Changing an antibody Fv against a Dialister DUF739 family protein

The target was a DUF739 family protein from Dialister: MRGKERPKFKYDYLRGFIRENFETLANYASFLGISPSTLNDRLNGNTSFTQDDIYKTANFALDRKLTAAEVDLLFFNF

The starting Fv, numbered sequentially along each chain, was: VH: QVQLVQSGAEVKKPGASVKVSCKASGYTFTEDNIHWVRQAPGQGLEWMGYINPQYGVTEYNQKFKDRVTMTRDTSTSTVYMELSSLRSEDTAVYYCARMLLRLRSLDYWGQGTLVTVSS VL: DVVMTQSPLSLPVTLGQPASISCRSSQSVLGSFGSNFLHWFQQRPGQSPRRLIYKASKRFSGVPDRFSGSGSGTDFTLKISRVEAEDVGVYYCSQSLHSPRTFGGGTKVEIK

Folding the sequences together gives this model.
Amino acid sequence: MRGKERPKFKYDYLRGFIRENFETLANYASFLGISPSTLNDRLNGNTSFTQDDIYKTANFALDRKLTAAEVDLLFFNF
Amino acid sequence: QVQLVQSGAEVKKPGASVKVSCKASGYTFTEDNIHWVRQAPGQGLEWMGYINPQYGVTEYNQKFKDRVTMTRDTSTSTVYMELSSLRSEDTAVYYCARMLLRLRSLDYWGQGTLVTVSS
Amino acid sequence: DVVMTQSPLSLPVTLGQPASISCRSSQSVLGSFGSNFLHWFQQRPGQSPRRLIYKASKRFSGVPDRFSGSGSGTDFTLKISRVEAEDVGVYYCSQSLHSPRTFGGGTKVEIK
Repeated sequence: MRGKERPKFKYDYLRGFIRENFETLANYASFLGISPSTLNDRLNGNTSFTQDDIYKTANFALDRKLTAAEVDLLFFNF
Repeated sequence: QVQLVQSGAEVKKPGASVKVSCKASGYTFTEDNIHWVRQAPGQGLEWMGYINPQYGVTEYNQKFKDRVTMTRDTSTSTVYMELSSLRSEDTAVYYCARMLLRLRSLDYWGQGTLVTVSS
Repeated sequence: DVVMTQSPLSLPVTLGQPASISCRSSQSVLGSFGSNFLHWFQQRPGQSPRRLIYKASKRFSGVPDRFSGSGSGTDFTLKISRVEAEDVGVYYCSQSLHSPRTFGGGTKVEIK
């Protein structure tokens, strides 16, 4: 990867995860402690999900921890 | 200890509106959604919708979407459900219930508010 | 709407004996991450519904271990291993995968 250039991740699977486990984007935004507008920016690739966003999702979104493969699918899918 | 305390019983005429309150305590009000479920006399349970208290975002069962409005007041930890254009079929006990997002299940329910619609 | 069908509608049970309640959904409530979005509630006479089981088989804190849930996809069962007098009431299943969230018609448990 070159310097500050970042890959543009695809969030289709994360959107499905949100619908299944949180019903709406607004509920997931609330879970992360961010605004729905900020969440939309992240899902559209305008800003990046933070380590805190990913940590909260991986550890607290379900009644179990997500596996490394699940985290990769949700947040690091090309 | 989690509690949801609802406003008292109401008697309404057809065509009127009713606004039921639900005051939450014992947890951080903005962290969990509040759902509304009604139960007609001798009948089962019917989901009406929910509100996210942090942002005021709502989702309504399409059956009610033209007649129901849910709001909240974060300063008093209270949600409200308003149902308009009441019919005799709207006679029911109206419950608020907290949904734990992680579990996707309603856990604590209010005591219920009887709304009677009669001529 | 996903239809939740419970059976039996009425279940008279002798104290100390087991009870079994069936719930069937018209569509699968099994999510892509392995959770069954099927929940059970108890409503004692004259009271609000109260939480029992979430995600098919998991008991809420404070629920006695005589209550157990099982099943996956479309077919679910709530069991009470030894019915006590306080278990009288109506039991509802509910699904939360599909909008709108829907409930079964209820199963009335009575002591005979």

All structures and binding effects here were computed, not measured.

1. Next to the starting design, the first parent, heavy-chain Gln54Arg was predicted to bind about equally well. Glutamine hydrogen-bonded to target Ser30, and arginine kept that bond while also resting against the serine. The extra contact brought no evident benefit, so glutamine stayed.

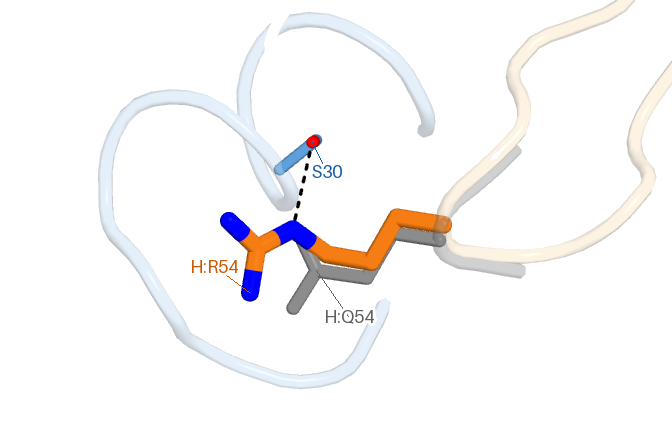
Heavy-chain Gln54Arg beside target Ser30, with the old side chain gray, the new one orange and the target blue. In every panel, a dashed line is a polar contact in that particular model; the text counts only contacts that most of the models share.

2. Heavy-chain Tyr55Phe performed on par with the parent in the predictions. Tyrosine lay against target Ser30, Ser35 and Pro36 and hydrogen-bonded to the backbone of Ile34. Phenylalanine, lacking the hydroxyl, lost that bond but kept the packing and added target Ala29, suggesting that the ring mattered most. The parent was retained.

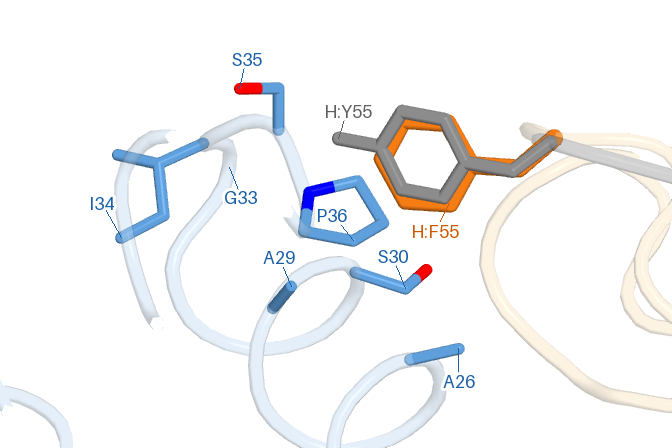
Heavy-chain Tyr55Phe with target Ala29, Ser30, Ile34, Ser35 and Pro36.

3. Light-chain Phe33His was predicted to be detrimental to binding. This CDR-L1 phenylalanine sat against target Phe17 and Glu70, while its backbone bonded to Glu20 and Arg64. The variant could not be placed reliably on the target and was dropped. Perhaps a smaller, more polar ring was a poor partner for target Phe17.

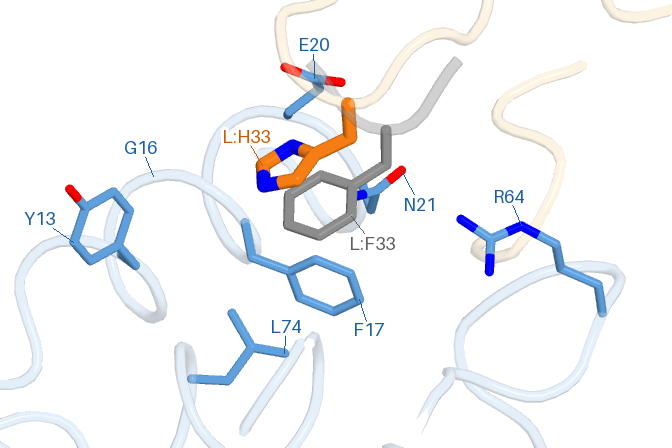
Light-chain Phe33His with target Phe17, Glu20, Arg64 and Leu74.

4. With heavy-chain Asn33Leu + heavy-chain Arg104Asp + light-chain Arg101Glu in place, the Fv was expected to bind far more loosely. The asparagine had hydrogen-bonded to target Asn27, and both arginines had formed salt bridges with target Glu23. No dependable pose emerged. Two acids facing a glutamate would plausibly repel it, though no single change could be blamed. All three were discarded.

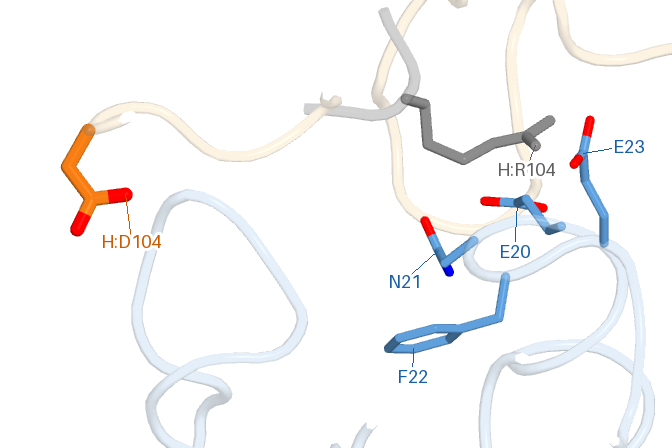
Heavy-chain Arg104Asp, laid onto the parent's pose, near target Glu20, Asn21, Phe22 and Glu23.

5. When light-chain Lys55Arg was introduced, predicted binding held steady. Either residue formed a salt bridge from CDR-L2 to target Asp63, so positive charge seemed sufficient there. Elsewhere, heavy-chain Arg104 lost its packing and salt bridge with target Glu23. Lysine remained.

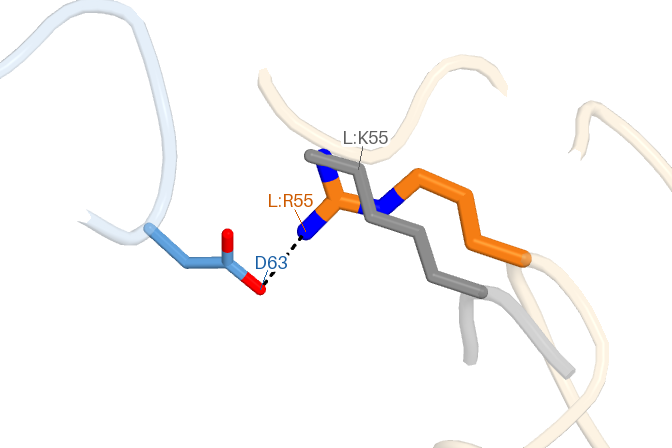
Light-chain Lys55Arg beside target Asp63.

6. Given heavy-chain Leu101Arg, the model expected improved binding. Leucine in CDR-H3 had touched target Phe22 and Asn27. Arginine lay against target Phe22 and Phe31 and hydrogen-bonded to the backbone of Phe60 and Ala61. Its long stem and polar tip probably suited this mix of rings and carbonyls. Although heavy-chain Tyr55 lost contact with target Ser35, this became the parent.

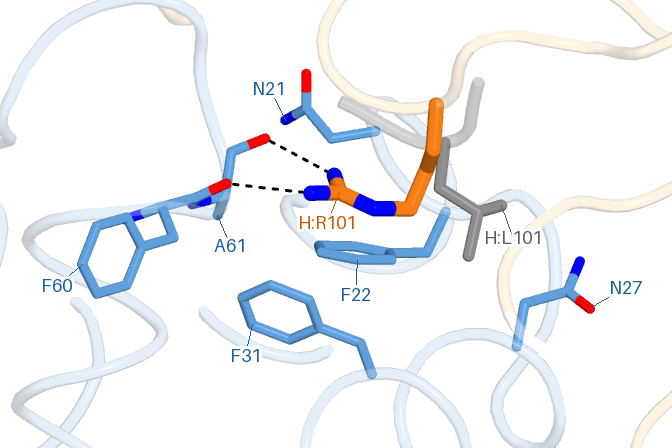
Heavy-chain Leu101Arg with target Phe22, Asn27, Phe31, Phe60 and Ala61.

7. Compared with that parent, heavy-chain Leu100Asp was predicted to bind worse. Neither residue touched the target consistently, so the effect was probably indirect. Heavy-chain Asn33, His35 and Met99 gained contacts with target Glu23, but heavy-chain Tyr50 lost its bond to target Asn27, and heavy-chain Tyr55 let go of target Ser30 and Ile34. Leucine was kept.

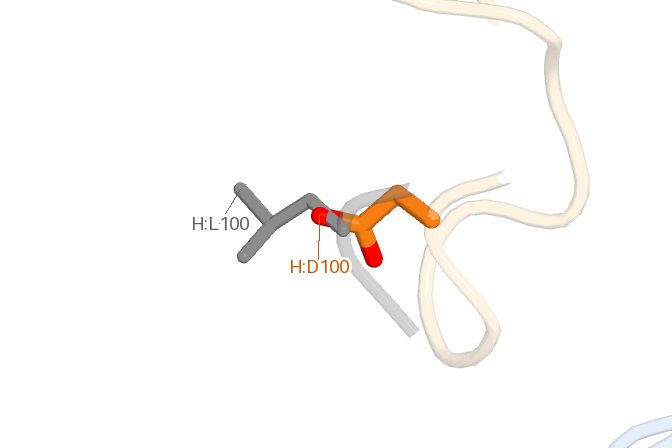
Heavy-chain Leu100Asp, with no target residue close enough to draw.

8. Light-chain Gly31Phe + Ser32Tyr + Arg101Asp performed far worse than the parent in the predictions. Gly31 had only grazed target Glu20, the backbone of Ser32 had bonded to it, and Arg101 had paired with target Glu23. The variant found no reliable placement and was set aside. Crowding from the new rings, charge repulsion or both could have been responsible.

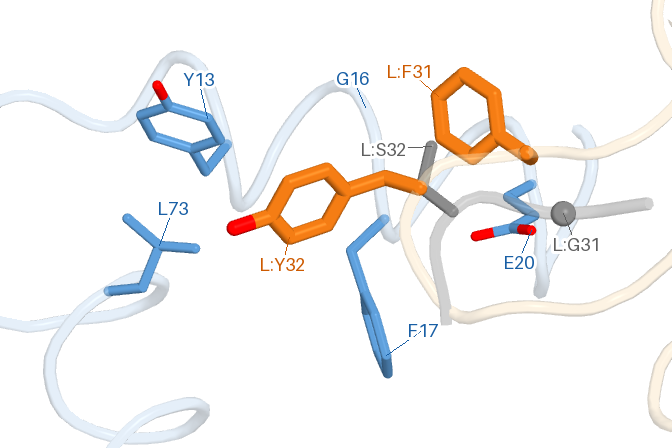
Light-chain Gly31Phe + Ser32Tyr with target Tyr13, Phe17, Glu20 and Leu73.

9. Light-chain Ser32Met was predicted to benefit binding. Methionine preserved serine's backbone hydrogen bond to target Glu20 and added packing against target Tyr13, Phe17 and Glu20. Neighbouring light-chain Phe33 also reached target Leu66 and Leu73. Covering this largely hydrophobic patch apparently outweighed a lost bond between heavy-chain Asn33 and target Asn27. The change was carried forward.

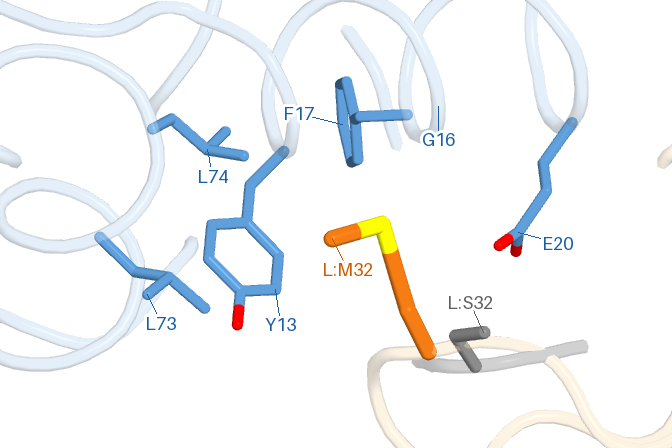
Light-chain Ser32Met with target Tyr13, Phe17, Glu20 and Leu73.

10. Once heavy-chain Asn52Gln + light-chain Met32Phe + light-chain Leu97Ile went in, modelled binding loosened. Gln52 kept the bond to target Asn27 and added contacts with Thr24 and Ala26, while Ile97 touched target Glu20 as leucine had. Phe32 kept target Tyr13 but traded packing against Phe17 and Glu20 for Leu73. Heavy-chain Tyr50 also lost its bond to target Asn27. The causes could not be separated, and the parent stood.

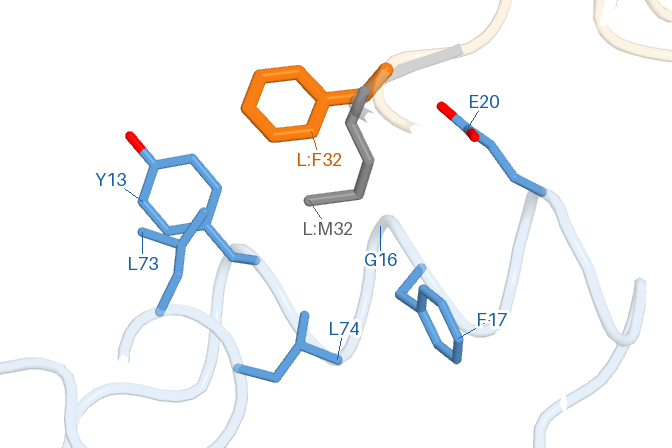
Light-chain Met32Phe with target Tyr13, Phe17, Glu20 and Leu73.

11. When light-chain Met32Arg was introduced, predicted binding declined sharply. The backbone bond to target Glu20 survived, but the packing against target Tyr13, Phe17 and Glu20 vanished, as did heavy-chain bonds to target Asn27 and Phe60. Despite the nearby acid, this spot seemed to prefer a nonpolar side chain, and methionine stayed.

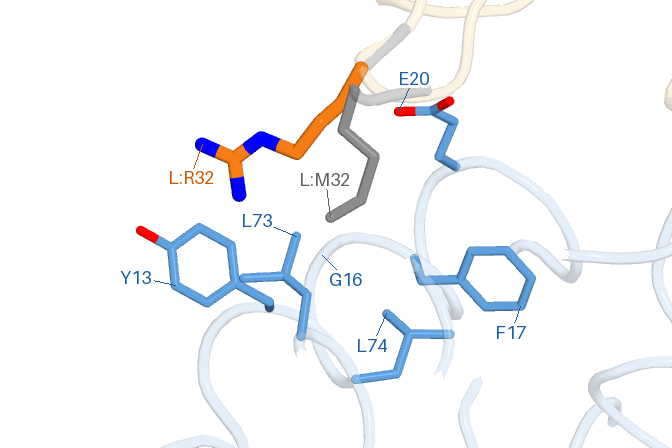
Light-chain Met32Arg near target Tyr13, Phe17 and Glu20.

12. Given light-chain Tyr54His, the model expected diminished binding. Both residues at this framework position only brushed target Asp63, and heavy-chain Asn33 even regained its bond to target Asn27. The contacts did not explain the result. Tyrosine was retained.

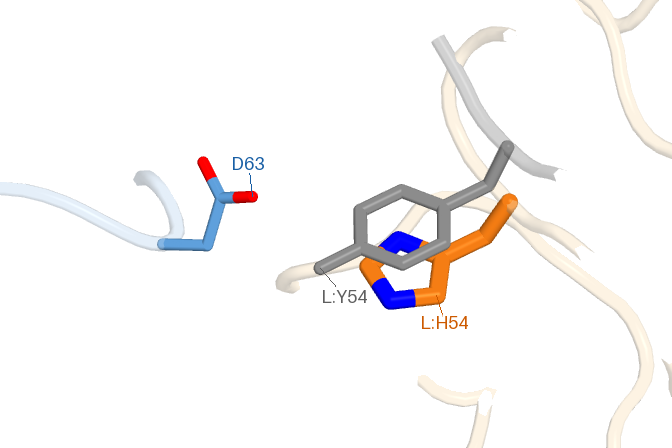
Light-chain Tyr54His beside target Asp63.

13. Next to the parent, heavy-chain Arg104Gln was predicted to bind about as well. Glutamine gave up the salt bridge to target Glu23 and the bond to the Glu20 backbone, instead lying against Glu20 and Asn21 and bonding to the latter's backbone. Heavy-chain Asn33 and His35 picked up hydrogen bonds to target Glu23, possibly compensating. The charge looked dispensable, but the change was not kept.

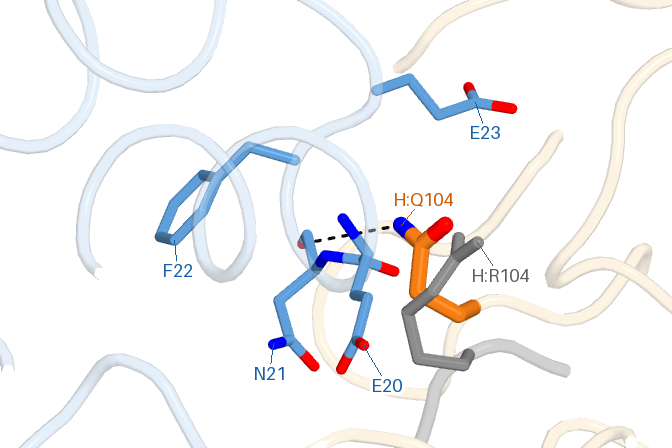
Heavy-chain Arg104Gln with target Glu20, Asn21, Phe22 and Glu23.

14. Heavy-chain Tyr50His + Arg101Asn + Arg104Ala outperformed the parent in the predictions. His50 stayed against target Glu23 and added Thr24, but lost the bond to Asn27. Asn101 now bonded to target Asn27 and still touched Phe22, giving up Phe31, Phe60 and Ala61. Ala104 merely grazed target Glu20, while heavy-chain Asn33 gained a bond to target Glu23. Shorter side chains may have let the loops settle more comfortably. The three entered the parent together, their individual contributions unknown.

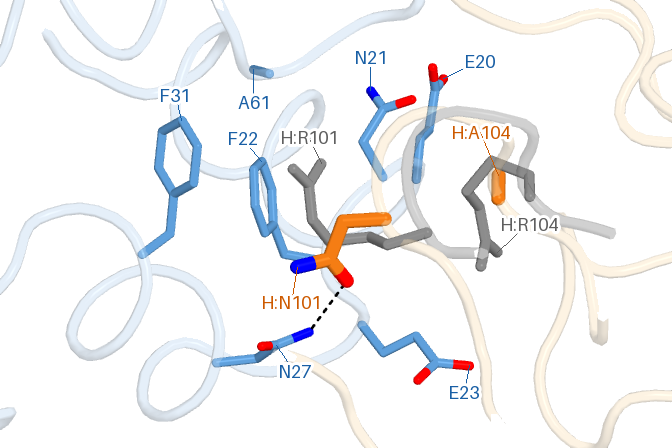
Heavy-chain Arg101Asn + Arg104Ala with target Glu20, Phe22, Glu23 and Asn27.

15. Light-chain Met32Trp was predicted to be highly detrimental. Tryptophan retained the packing against target Tyr13 and Glu20 and the backbone bond, but missed target Phe17. Its rigid double ring probably could not follow the surface as flexible methionine did, and it was rejected.

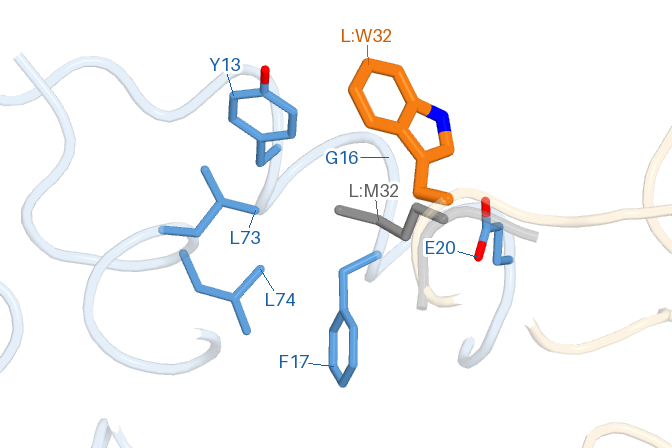
Light-chain Met32Trp near target Tyr13, Phe17 and Glu20.

16. With heavy-chain His50Tyr + heavy-chain Asn101Leu + light-chain Met32Ser, the Fv was expected to bind much more loosely. Each change restored a starting residue. Tyr50 touched the same target residues as histidine, Leu101 kept target Phe22 but could not bond to Asn27, and Ser32 held only its backbone bond to target Glu20. Heavy-chain Tyr55 also lost target Ser30 and Ile34. Lost packing and hydrogen bonds likely shared the blame in this round, and the parent stood.

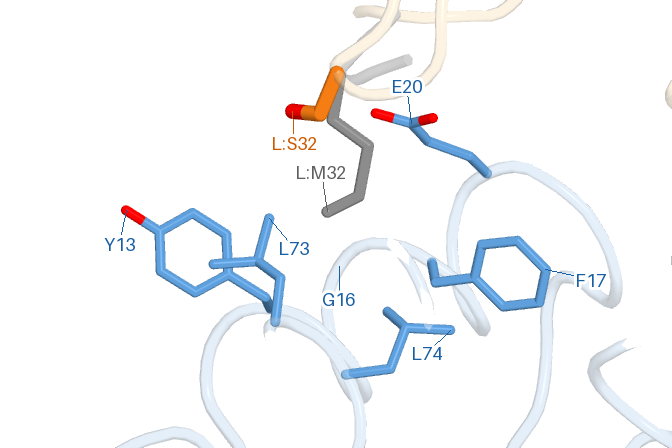
Light-chain Met32Ser near target Tyr13, Phe17 and Glu20.

17. When heavy-chain Asp32Leu + Asn33Thr + Leu103Val was introduced, predicted binding improved. Leu32 lost aspartate's faint contact with target Asn27. Thr33 gave up the bond to target Glu23 and only skimmed Asn27, while Val103, like leucine, hardly reached target Asp63. The gain may have been indirect, since heavy-chain His50 now bonded to target Asn27 and heavy-chain Asn52 to the backbone of target Ala26. All three changes were kept, with none singled out as the cause.

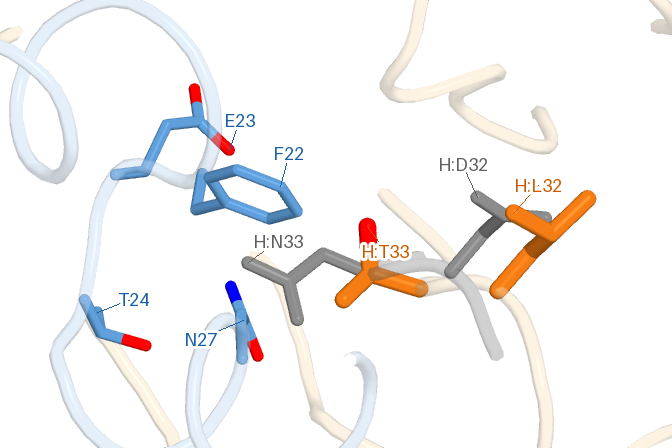
Heavy-chain Asp32Leu + Asn33Thr with target Phe22, Glu23, Thr24 and Asn27.

The best design came from round 17 and was predicted to bind far better than the start, with a confidently modelled interface. It carried heavy-chain Asp32Leu + Asn33Thr + Tyr50His + Leu101Asn + Leu103Val + Arg104Ala and light-chain Ser32Met.

Its sequence was: VH: QVQLVQSGAEVKKPGASVKVSCKASGYTFTELTIHWVRQAPGQGLEWMGHINPQYGVTEYNQKFKDRVTMTRDTSTSTVYMELSSLRSEDTAVYYCARMLNRVASLDYWGQGTLVTVSS VL: DVVMTQSPLSLPVTLGQPASISCRSSQSVLGMFGSNFLHWFQQRPGQSPRRLIYKASKRFSGVPDRFSGSGSGTDFTLKISRVEAEDVGVYYCSQSLHSPRTFGGGTKVEIK

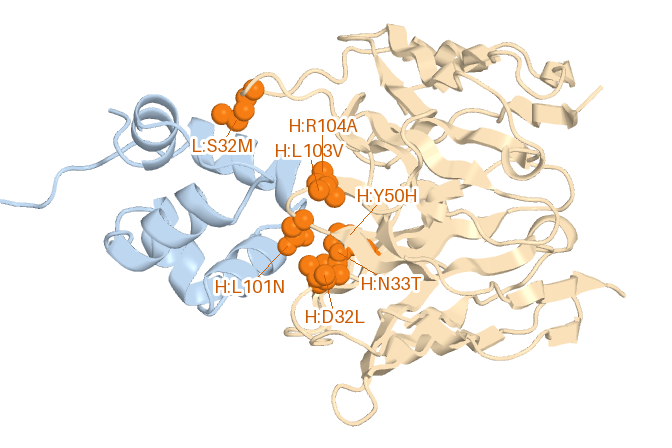
The final complex, with the target pale blue, the Fv pale orange and side chains that differ from the start as orange spheres.

For this target, the predictions favored a light chain that covered the hydrophobic patch around target Phe17. Light-chain Phe33 supplied a nonpolar ring that also met target Leu66, Leu73 and Leu74. Light-chain position 32 did best with flexible methionine, the only residue there seen to pack against target Phe17. Positive charges met the target's acids, with light-chain Lys55 and Lys58 at target Asp63 and light-chain Arg101 at target Glu23.

On the heavy chain, they favored hydrogen-bonding side chains at 50, 52 and 54 facing target Asn27 and Ser30, and an aromatic ring at 55 against target Pro36. Heavy-chain position 101 fared best with a polar-tipped residue touching target Phe22, and heavy-chain 104 did not need its charge.

The predictions argued against arginine or bulky rings at light-chain 32, histidine at light-chain 33 or 54, and aspartate at heavy-chain 100. Acids facing target Glu23 at light-chain 101 or heavy-chain 104 also looked unfavorable, though they were only tried alongside other changes.